# Reading a minibinder's interface with a general stress protein

The target, a general stress protein from Bacillales or possibly one domain of it: MVQGVKETQLQEKIVKALSGNPVCSFATIEGNKPKVRYMALFNDNLTIYLATNKKTHKVEELQKNPHVHILTGFDGKPSSVILQVEGTAKISQNESLKEKLWQDDFKQYFEGKQDPNYVIIEVTPSQIEYMNGEGQPEVWQG

The starting binder, 91 residues long: MERISVDFEFDADGFRVKVSATSRNGVLSLGVKITNLETDDKLAAMVLADPDGRIFVVDPASDDEAATPEEAAALLDRAAREAAEEVRRAQ

Co-folded model of the target and the binder:
């Protein structure tokens, strides 16, 4: 009972932090080397979504190796909430998801919500570390 | 989550630049299309910027045949700064 309340409270803190951070560093494995870039971050509860073009190198490499890492939360202050997300990614062309995540600015580089090059990287976390500058990180396990 | 969206365009140095921007939690997401007016070649980019228009992510959708890297960087920088001003006026 107490264990379940603490896990629920941690999940709520993580969801709040994800929802408040529209940018992340997104790490992929390309061959045997790490690659990192900033991306716009969207979430639904603990599931993370990133919109991108199917033809980018990151999409090709994710189809070969789905292991990813996400860092978010740094704002230059000691009290920043920082999340480290370990997970796996898949490439989705699901039309309902693409419509849900569509932003009007996408119209300049996609031919609308159904453009076959408009794809969603869906990240399923396996572990999330929550750090707020106090003590040891709290760890959520998937 | 409240979003503010703006659209605008400008011509500069033989290019037409179309910009659509959405503000979300203090970050600007920009779609930018650059057309070379002499060749009709086009370049599209996905850009993230802060409220002052400083660019921190670029994800081009195609090869950069419409503009050199230096030309594209200058046009994207201007697009981001003008988008920040447009969003401030819309607030």
């Amino acid at each position: 009972m107490v264990q379940g309340v603490k896990e629920t409270q941690l999940q709520e803190k993580i969801v709040k932090a994800l929802s408040g951070n529209p940018v992340c560093s997104f790490a992929t494995i390309e061959g045997n080397k790490p690659k990192v870039r900033y991306m716009a971050l969207f979430n639904d509860n603990l599931t993370i979504y990133l919109a991108t073009n199917k033809k980018t190198h990151k999409v090709e490499e994710l189809q070969k190796n789905p292991h990813v890492h996400i860092l978010t939360g740094f704002d230059g202050k000691p009290s920043s909430v920082i999340l480290q997300v370990e997970g796996t990614a898949k490439i989705s062309q699901n039309e309902s998801l693409k419509e849900k995540l569509w932003q009007d600015d996408f119209k300049q580089y996609f031919e609308g919500k159904q453009d076959p090059n408009y794809v969603i990287i869906e990240v399923t976390p396996s572990q999330i570390e929550y750090m707020n500058g106090e003590g040891q990180p709290e760890v959520w396990q998937g | 989550m409240e979003r503010i969206s703006v659209d605008f365009e400008f011509d500069a140095d033989g290019f037409r630049v179309k910009v659509s921007a959405t503000s979300r939690n203090g970050v600007l997401s920009l779609g930018v299309k650059i057309t070379n007016l002499e060749t009709d070649d086009k370049l599209a980019a996905m850009v993230l910027a802060d409220p002052d228009g400083r660019i921190f992510v670029v994800d081009p959708a195609s090869d950069d045949e419409a503009a050199t890297p230096e030309e594209a960087a200058a046009l994207l920088d201007r697009a981001a700064r003008e988008a920040a001003e447009e969003v401030r006026r819309a607030q």

The binder lays its strands across a site of mixed chemistry. The target offers a largely hydrophobic patch (Pro22, Val23 and Tyr38 through Phe42), a polar cluster (Thr52, Asn53, Thr56 and Lys58), and a mostly helical stretch from Gln103 to Glu111.

All structures and effects on binding here are a prediction model's judgments, not measurements. Each variant is made from, and compared with, the incumbent, the best design so far. Every swap is in the binder.

## Asp59Glu

What happens when an acid on the fifth strand grows by one carbon?

Prediction: The swap is computed to be favorable. Both acids form a salt bridge with target Lys58, and the backbone of binder Ala61 gains a hydrogen bond to target Asn53. The extra reach may let this region settle more comfortably. Glu59 is carried forward.

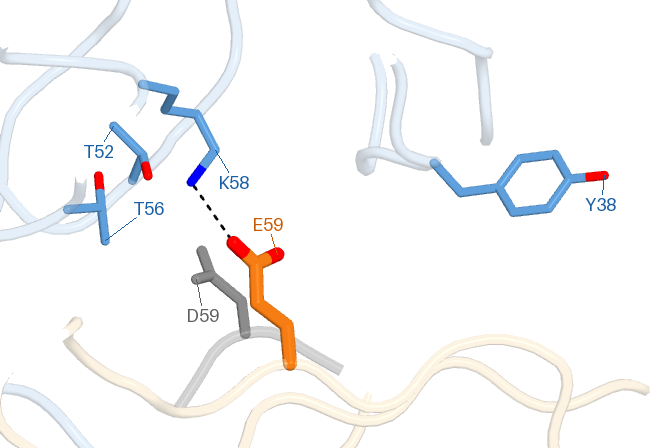
Asp59Glu, with the old side chain gray, the new one orange, and target Tyr38, Thr52, Thr56 and Lys58 blue. In every panel, a dashed line is a polar contact in that particular model; the description keeps to bonds found in a majority of the models.

## Ala21Asn

How does a polar amide fare in place of alanine on the second strand?

Prediction: The variant is far inferior by the score. Binder Ala21 only grazes target Asp105, and with asparagine the binder cannot be placed reliably. The larger group may fit poorly, but no dependable contacts explain the result.

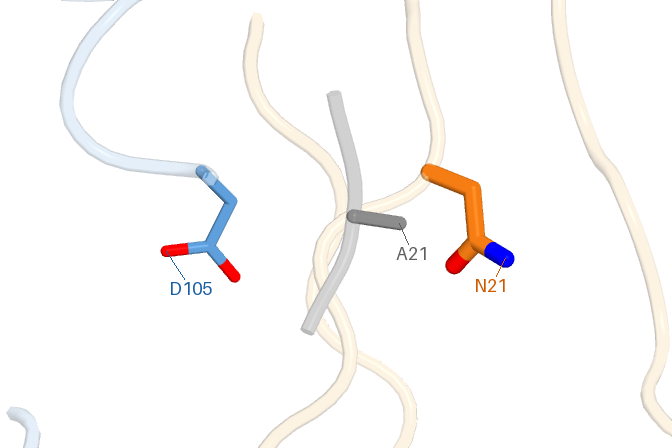
Ala21Asn beside target Asp105.

## Ala44Gly + Ala61Val

Suppose a strand alanine shrinks while a loop alanine grows. What follows?

Prediction: A large predicted loss. Gly44 gives up alanine's packing against target Tyr109. Val61 still meets that ring but lacks the backbone hydrogen bond to target Asn53, and binder Thr22 loses its packing with target Gln103. Glycine may also loosen the strand, though either swap could be responsible.

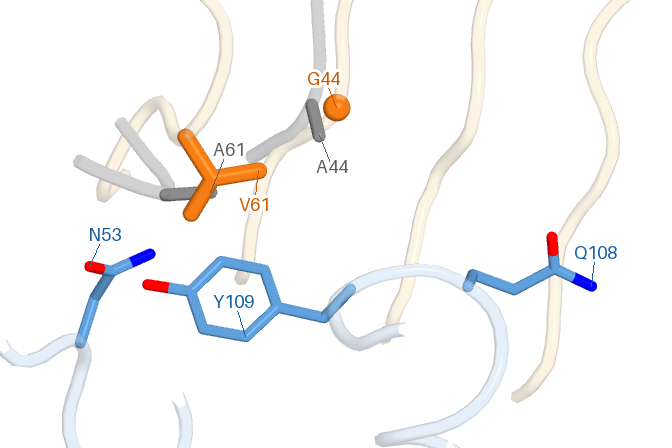
Ala44Gly + Ala61Val with target Asn53, Gln108 and Tyr109.

## Gly31Arg

What does a long, positive side chain do on the third strand?

Prediction: It is predicted to weaken binding greatly. Binder Gly31 lightly touches target Asp105, Gln108 and Tyr109, whereas the arginine variant finds no convincing placement. The strand probably lies too close to the target helix to admit such bulk.

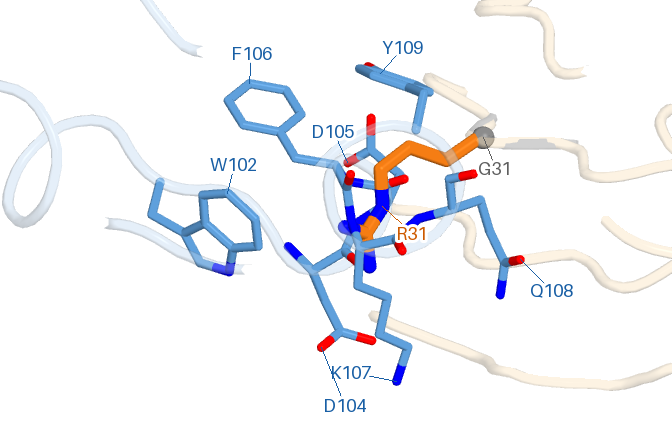
Gly31Arg laid onto the earlier design's pose, with target Trp102 and Asp104 through Tyr109.

## Thr22Val + Leu48Met

What comes of trading a hydroxyl for a methyl, and a branched chain for a flexible one?

Prediction: The pair is predicted to be beneficial. Val22 stays against target Gln103 and replaces a hydrogen bond to target Asp105 with packing. Met48 rests against target Val23, Met39 and Ala40, which Leu48 only brushes in the incumbent. Fuller packing at these strand positions may outweigh the lost hydrogen bonds, including that from binder Ala61 to target Asn53. Both swaps are kept, with neither separately credited.

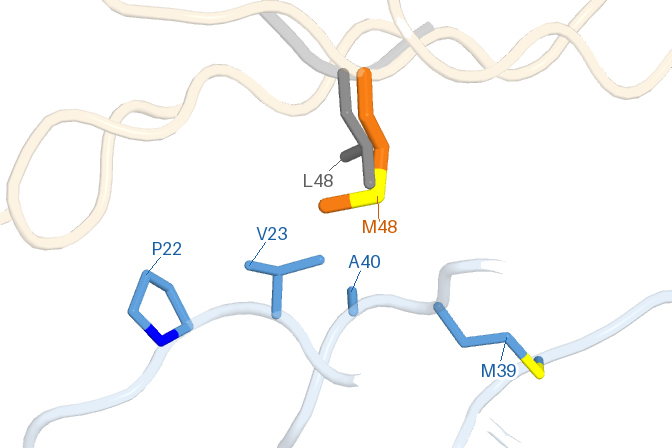
Leu48Met with target Pro22, Val23, Met39 and Ala40.

## Asn25Gly

What if a loop residue gives up its side chain?

Prediction: A predicted gain. Binder Asn25 hydrogen-bonds to the backbone of target Gly20 and leans on target Pro22, while glycine merely skims that proline. These reduced contacts do not explain the gain; perhaps glycine lets the loop turn with less strain. Gly25 joins the incumbent.

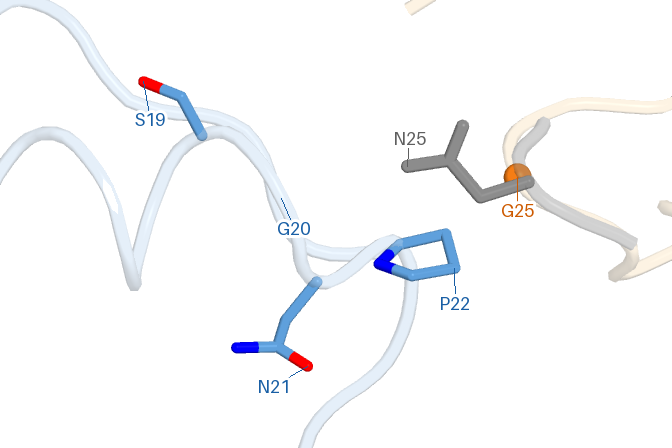
Asn25Gly beside target Ser19, Gly20, Asn21 and Pro22.

## Arg24Glu

How does the interface respond to a charge reversal on the second strand?

Prediction: The swap is computed to be highly unfavorable. Binder Arg24 hydrogen-bonds to the backbone of target Pro22 and Leu41 and lies against target Pro22 and Phe42. With glutamate, the binder's position becomes uncertain. A carboxylate cannot donate hydrogen bonds to backbone carbonyls, which plausibly contributes.

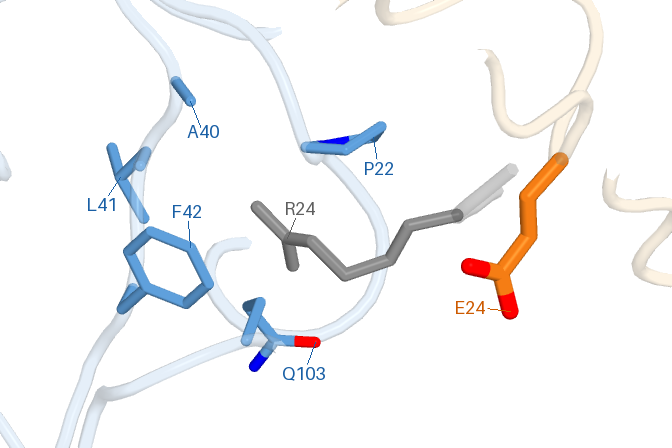
Arg24Glu with target Pro22, Leu41, Phe42 and Gln103.

## Met1Ile + Arg24Lys

What if position 24 stays positive as lysine, while the first residue becomes isoleucine?

Prediction: This variant is inferior by the score. Lys24 loses arginine's hydrogen bonds and scarcely reaches target Pro22. Ile1 loses methionine's packing against target Gly20 and Pro22, although binder Ser29 gains a hydrogen bond to target Asp105. Charge alone seems not to reproduce arginine's contacts, but either swap may carry the cost.

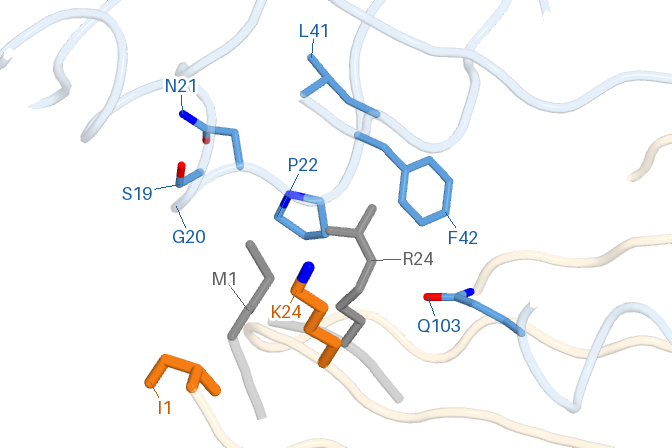
Met1Ile + Arg24Lys with target Gly20, Pro22, Leu41 and Phe42.

## Met46Trp + Met48Thr

What if one fourth-strand methionine becomes large and aromatic, the other small and polar?

Prediction: The pair is predicted to be strongly deleterious. Trp46 keeps methionine's contact with target Tyr109, adds target Ala51, Phe106 and Phe110, and hydrogen-bonds to target Asp105. Thr48, however, lets go of target Val23, Met39 and Ala40, and contacts shift elsewhere too. Uncovering the hydrophobic patch may be costly, or tryptophan may disturb the fit.

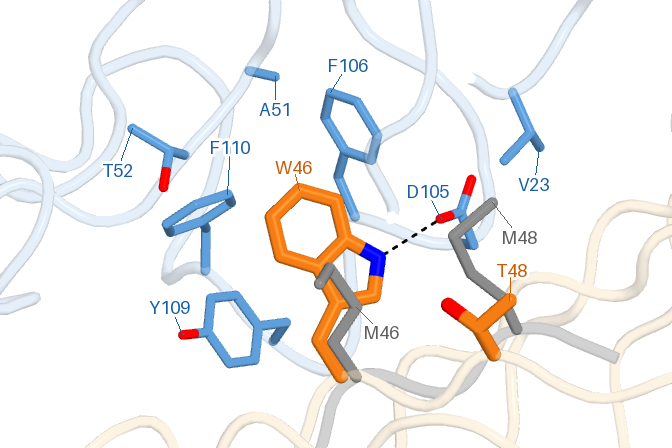
Met46Trp + Met48Thr with target Val23, Ala51, Asp105, Phe106, Tyr109 and Phe110.

## Gly31Tyr

How does an uncharged aromatic ring fare opposite the target helix?

Prediction: A large predicted loss. Glycine's light contacts with target Asp105, Gln108 and Tyr109 give way to a complex with no trustworthy arrangement. Since tyrosine and arginine fare alike, size is a likelier cause than charge.

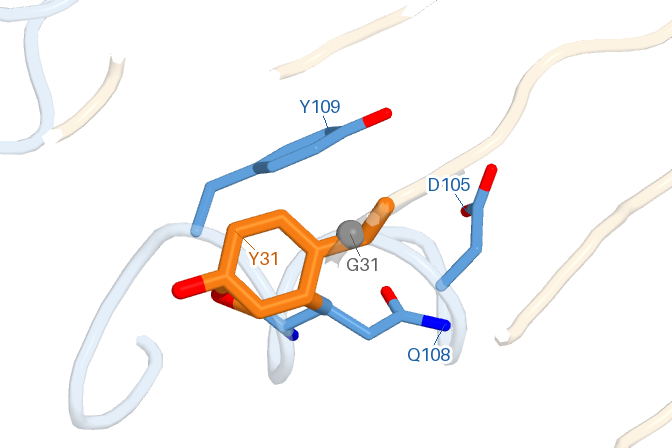
Gly31Tyr with target Asp105, Gln108 and Tyr109.

## Met48Leu + Val57Ala

What happens when leucine returns to position 48 and a fifth-strand valine is trimmed?

Prediction: Together they are predicted to strengthen binding. Leu48 sits against target Tyr38 and Met39, whereas methionine covers target Val23, Met39 and Ala40. Binder Ala57 largely withdraws from that tyrosine. Binder Val27 and Glu59 gain packing with target Val23 and Thr52, respectively, and binder Ser29 hydrogen-bonds to target Asp105. The smaller alanine may let the sheet settle differently, though its effect is not isolated. Both swaps are carried forward.

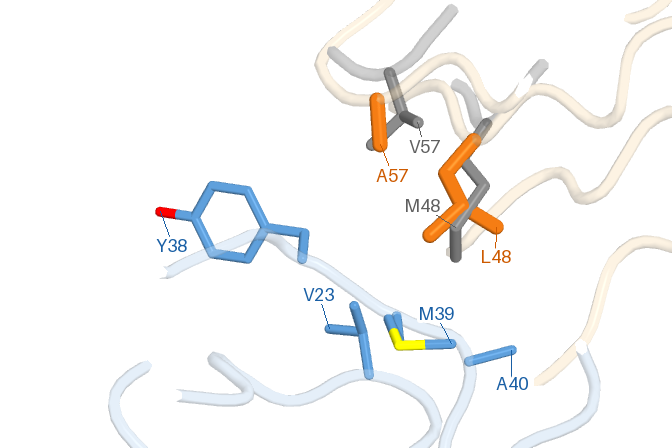
Met48Leu + Val57Ala with target Val23, Tyr38, Met39 and Ala40.

## Lys33Arg

What follows when one positive side chain replaces another on the third strand?

Prediction: The swap is predicted to be about neutral. Both residues form a salt bridge with target Glu111 and lie against target Gln108. Arginine adds a hydrogen bond to that glutamine's backbone with no evident benefit, so the incumbent keeps Lys33.

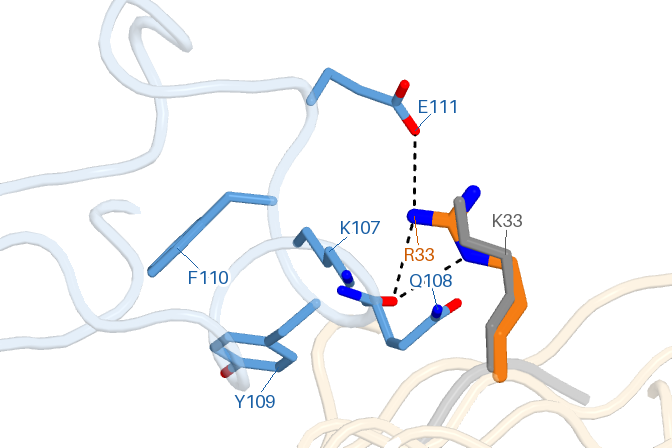
Lys33Arg with target Lys107 through Glu111.

## Arg24Ile + Phe56Tyr

What results when position 24 turns hydrophobic and the ring at 56 gains a hydroxyl?

Prediction: The combination is far inferior by the score. Ile24 only brushes target Pro22 and Gln103, lacking arginine's hydrogen bonds and its packing with target Phe42. Tyr56, like phenylalanine, meets target Val23 and Tyr38. This pair alone cannot apportion the cost.

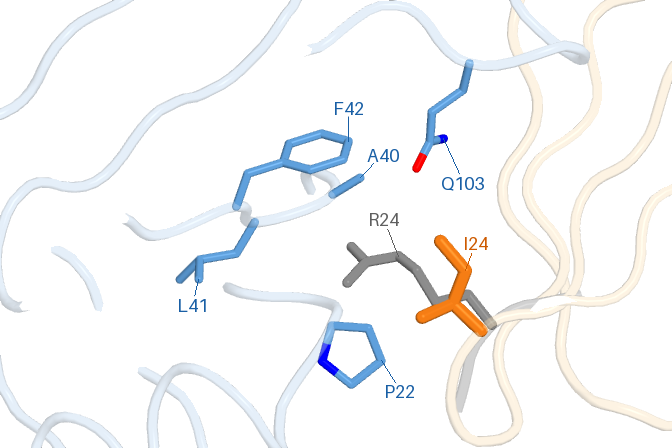
Arg24Ile with target Pro22, Leu41, Phe42 and Gln103.

## Arg3Tyr

What does an aromatic residue do in the binder's opening loop?

Prediction: The variant is essentially level by the score. Binder Arg3 hardly reaches target Phe42 and Gln103, whereas tyrosine packs against that glutamine and hydrogen-bonds to the backbone of target Asp104. Binder Ser5 also gains packing with this aspartate, and binder Asp7 no longer holds a like charge near it. These changes do not explain the flat outcome. Arg3 stays.

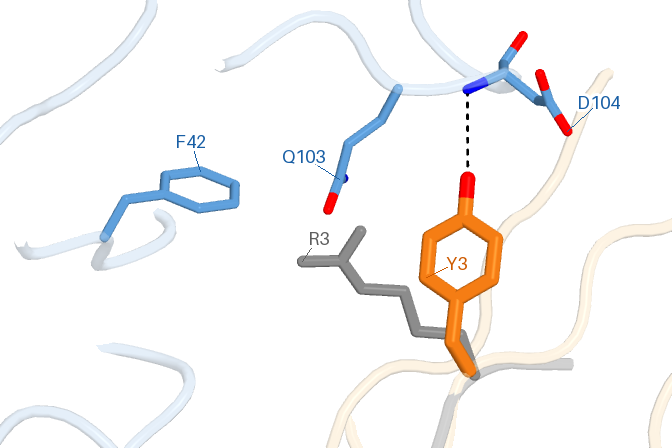
Arg3Tyr with target Phe42, Gln103 and Asp104.

## Arg24Ile

What does isoleucine at 24 do by itself?

Prediction: It is predicted to weaken binding. The hydrogen bonds to the backbone of target Pro22 and Leu41 again disappear, leaving only glancing contacts. This loss is smaller than that of Arg24Ile + Phe56Tyr against the same incumbent, suggesting that Tyr56 adds a penalty in that pair.

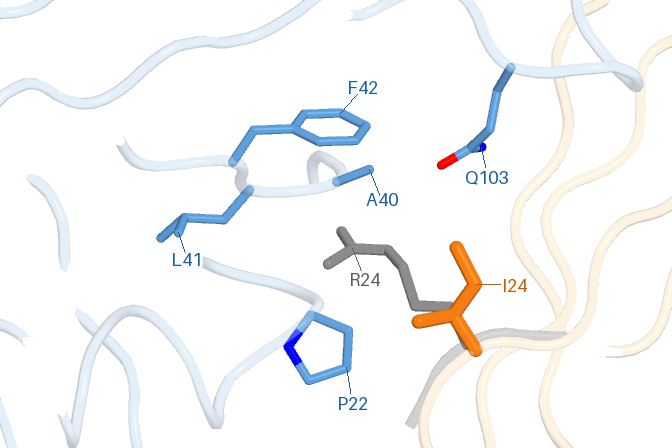
Arg24Ile beside target Pro22, Ala40, Leu41, Phe42 and Gln103.

## Arg3Val

How does a short, branched side chain fare at position 3?

Prediction: Little predicted change. Valine makes no lasting contact with the target, but arginine's touch on target Phe42 and Gln103 is already faint. The position appears to contribute little, and the incumbent stands.

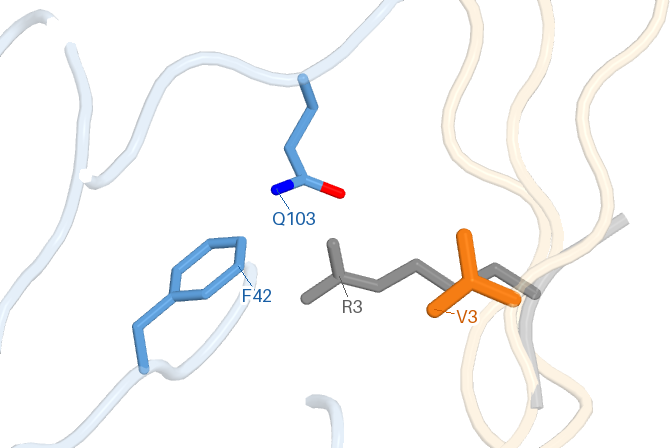
Arg3Val with target Phe42 and Gln103.

## Phe56Tyr + Glu59Thr

How do two hydroxyl-bearing residues fare on the fifth strand?

Prediction: The pair is computed to be unfavorable. In the incumbent, binder Glu59 hydrogen-bonds to target Thr52, Tyr109 and the Asn53 backbone, packs against target Thr52, Thr56 and Tyr109, and pairs with target Lys58. Thr59 retains only a hydrogen bond from its own backbone to target Tyr109. Binder Tyr56 loses target Val23, and binder Lys33 loses its salt bridge. The dismantled polar network, Tyr56 or both may be responsible.

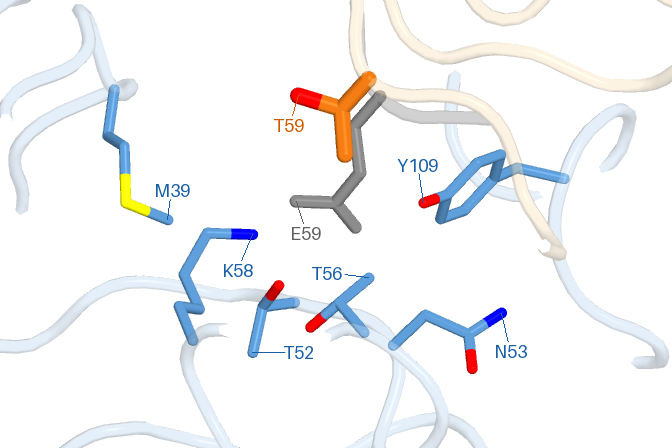
Glu59Thr with target Thr52, Asn53, Thr56, Lys58 and Tyr109.

## Glu59Asp

What if position 59 returns to the shorter acid?

Prediction: A large predicted loss. Asp59 keeps the salt bridge to target Lys58 and the hydrogen bonds to target Thr52 and Tyr109, but loses glutamate's packing and its bond to the backbone of target Asn53. With charge unchanged, reach appears to be what matters. Glu59 stays.

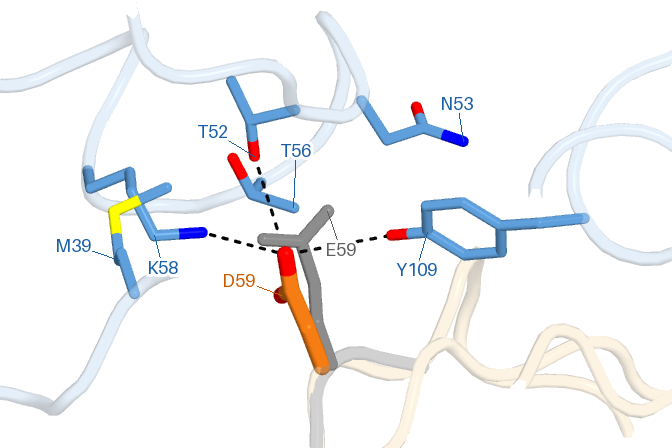
Glu59Asp with target Thr52, Asn53, Thr56, Lys58 and Tyr109.

## What the target asks of a binder

The overall best design carries Thr22Val + Asn25Gly + Val57Ala + Asp59Glu. It is far superior to the start by the score, and its interface is predicted with confidence.

Its sequence: MERISVDFEFDADGFRVKVSAVSRGGVLSLGVKITNLETDDKLAAMVLADPDGRIFAVEPASDDEAATPEEAAALLDRAAREAAEEVRRAQ

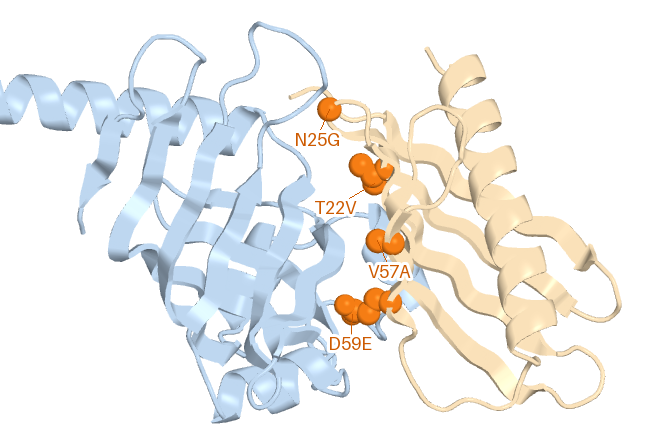
The final complex, with the target pale blue, the binder pale orange, and side chains that differ from the start as orange spheres.

The predictions favor two long, charged anchors on the binder: Arg24, donating hydrogen bonds to the target backbone, and Glu59, reaching into the polar cluster around target Lys58. They also favor small residues facing the target helix at binder positions 21 and 31, and glycine in the binder loop at 25.

The favored design covers the hydrophobic patch with binder Val27, Leu48 and Phe56, and meets target Tyr109 with binder Ala44, Met46 and Ala61. Support for these nonpolar residues, as for binder Val22 and Ala57, comes only from contacts or paired swaps. Binder position 3 is tolerant, and 33 accepts lysine or arginine.

The predictions argue against bulk at 21 or 31, replacing Arg24, shortening Glu59 and, less directly, adding a hydroxyl at binder position 56. Extra contacts alone do not ensure a predicted gain.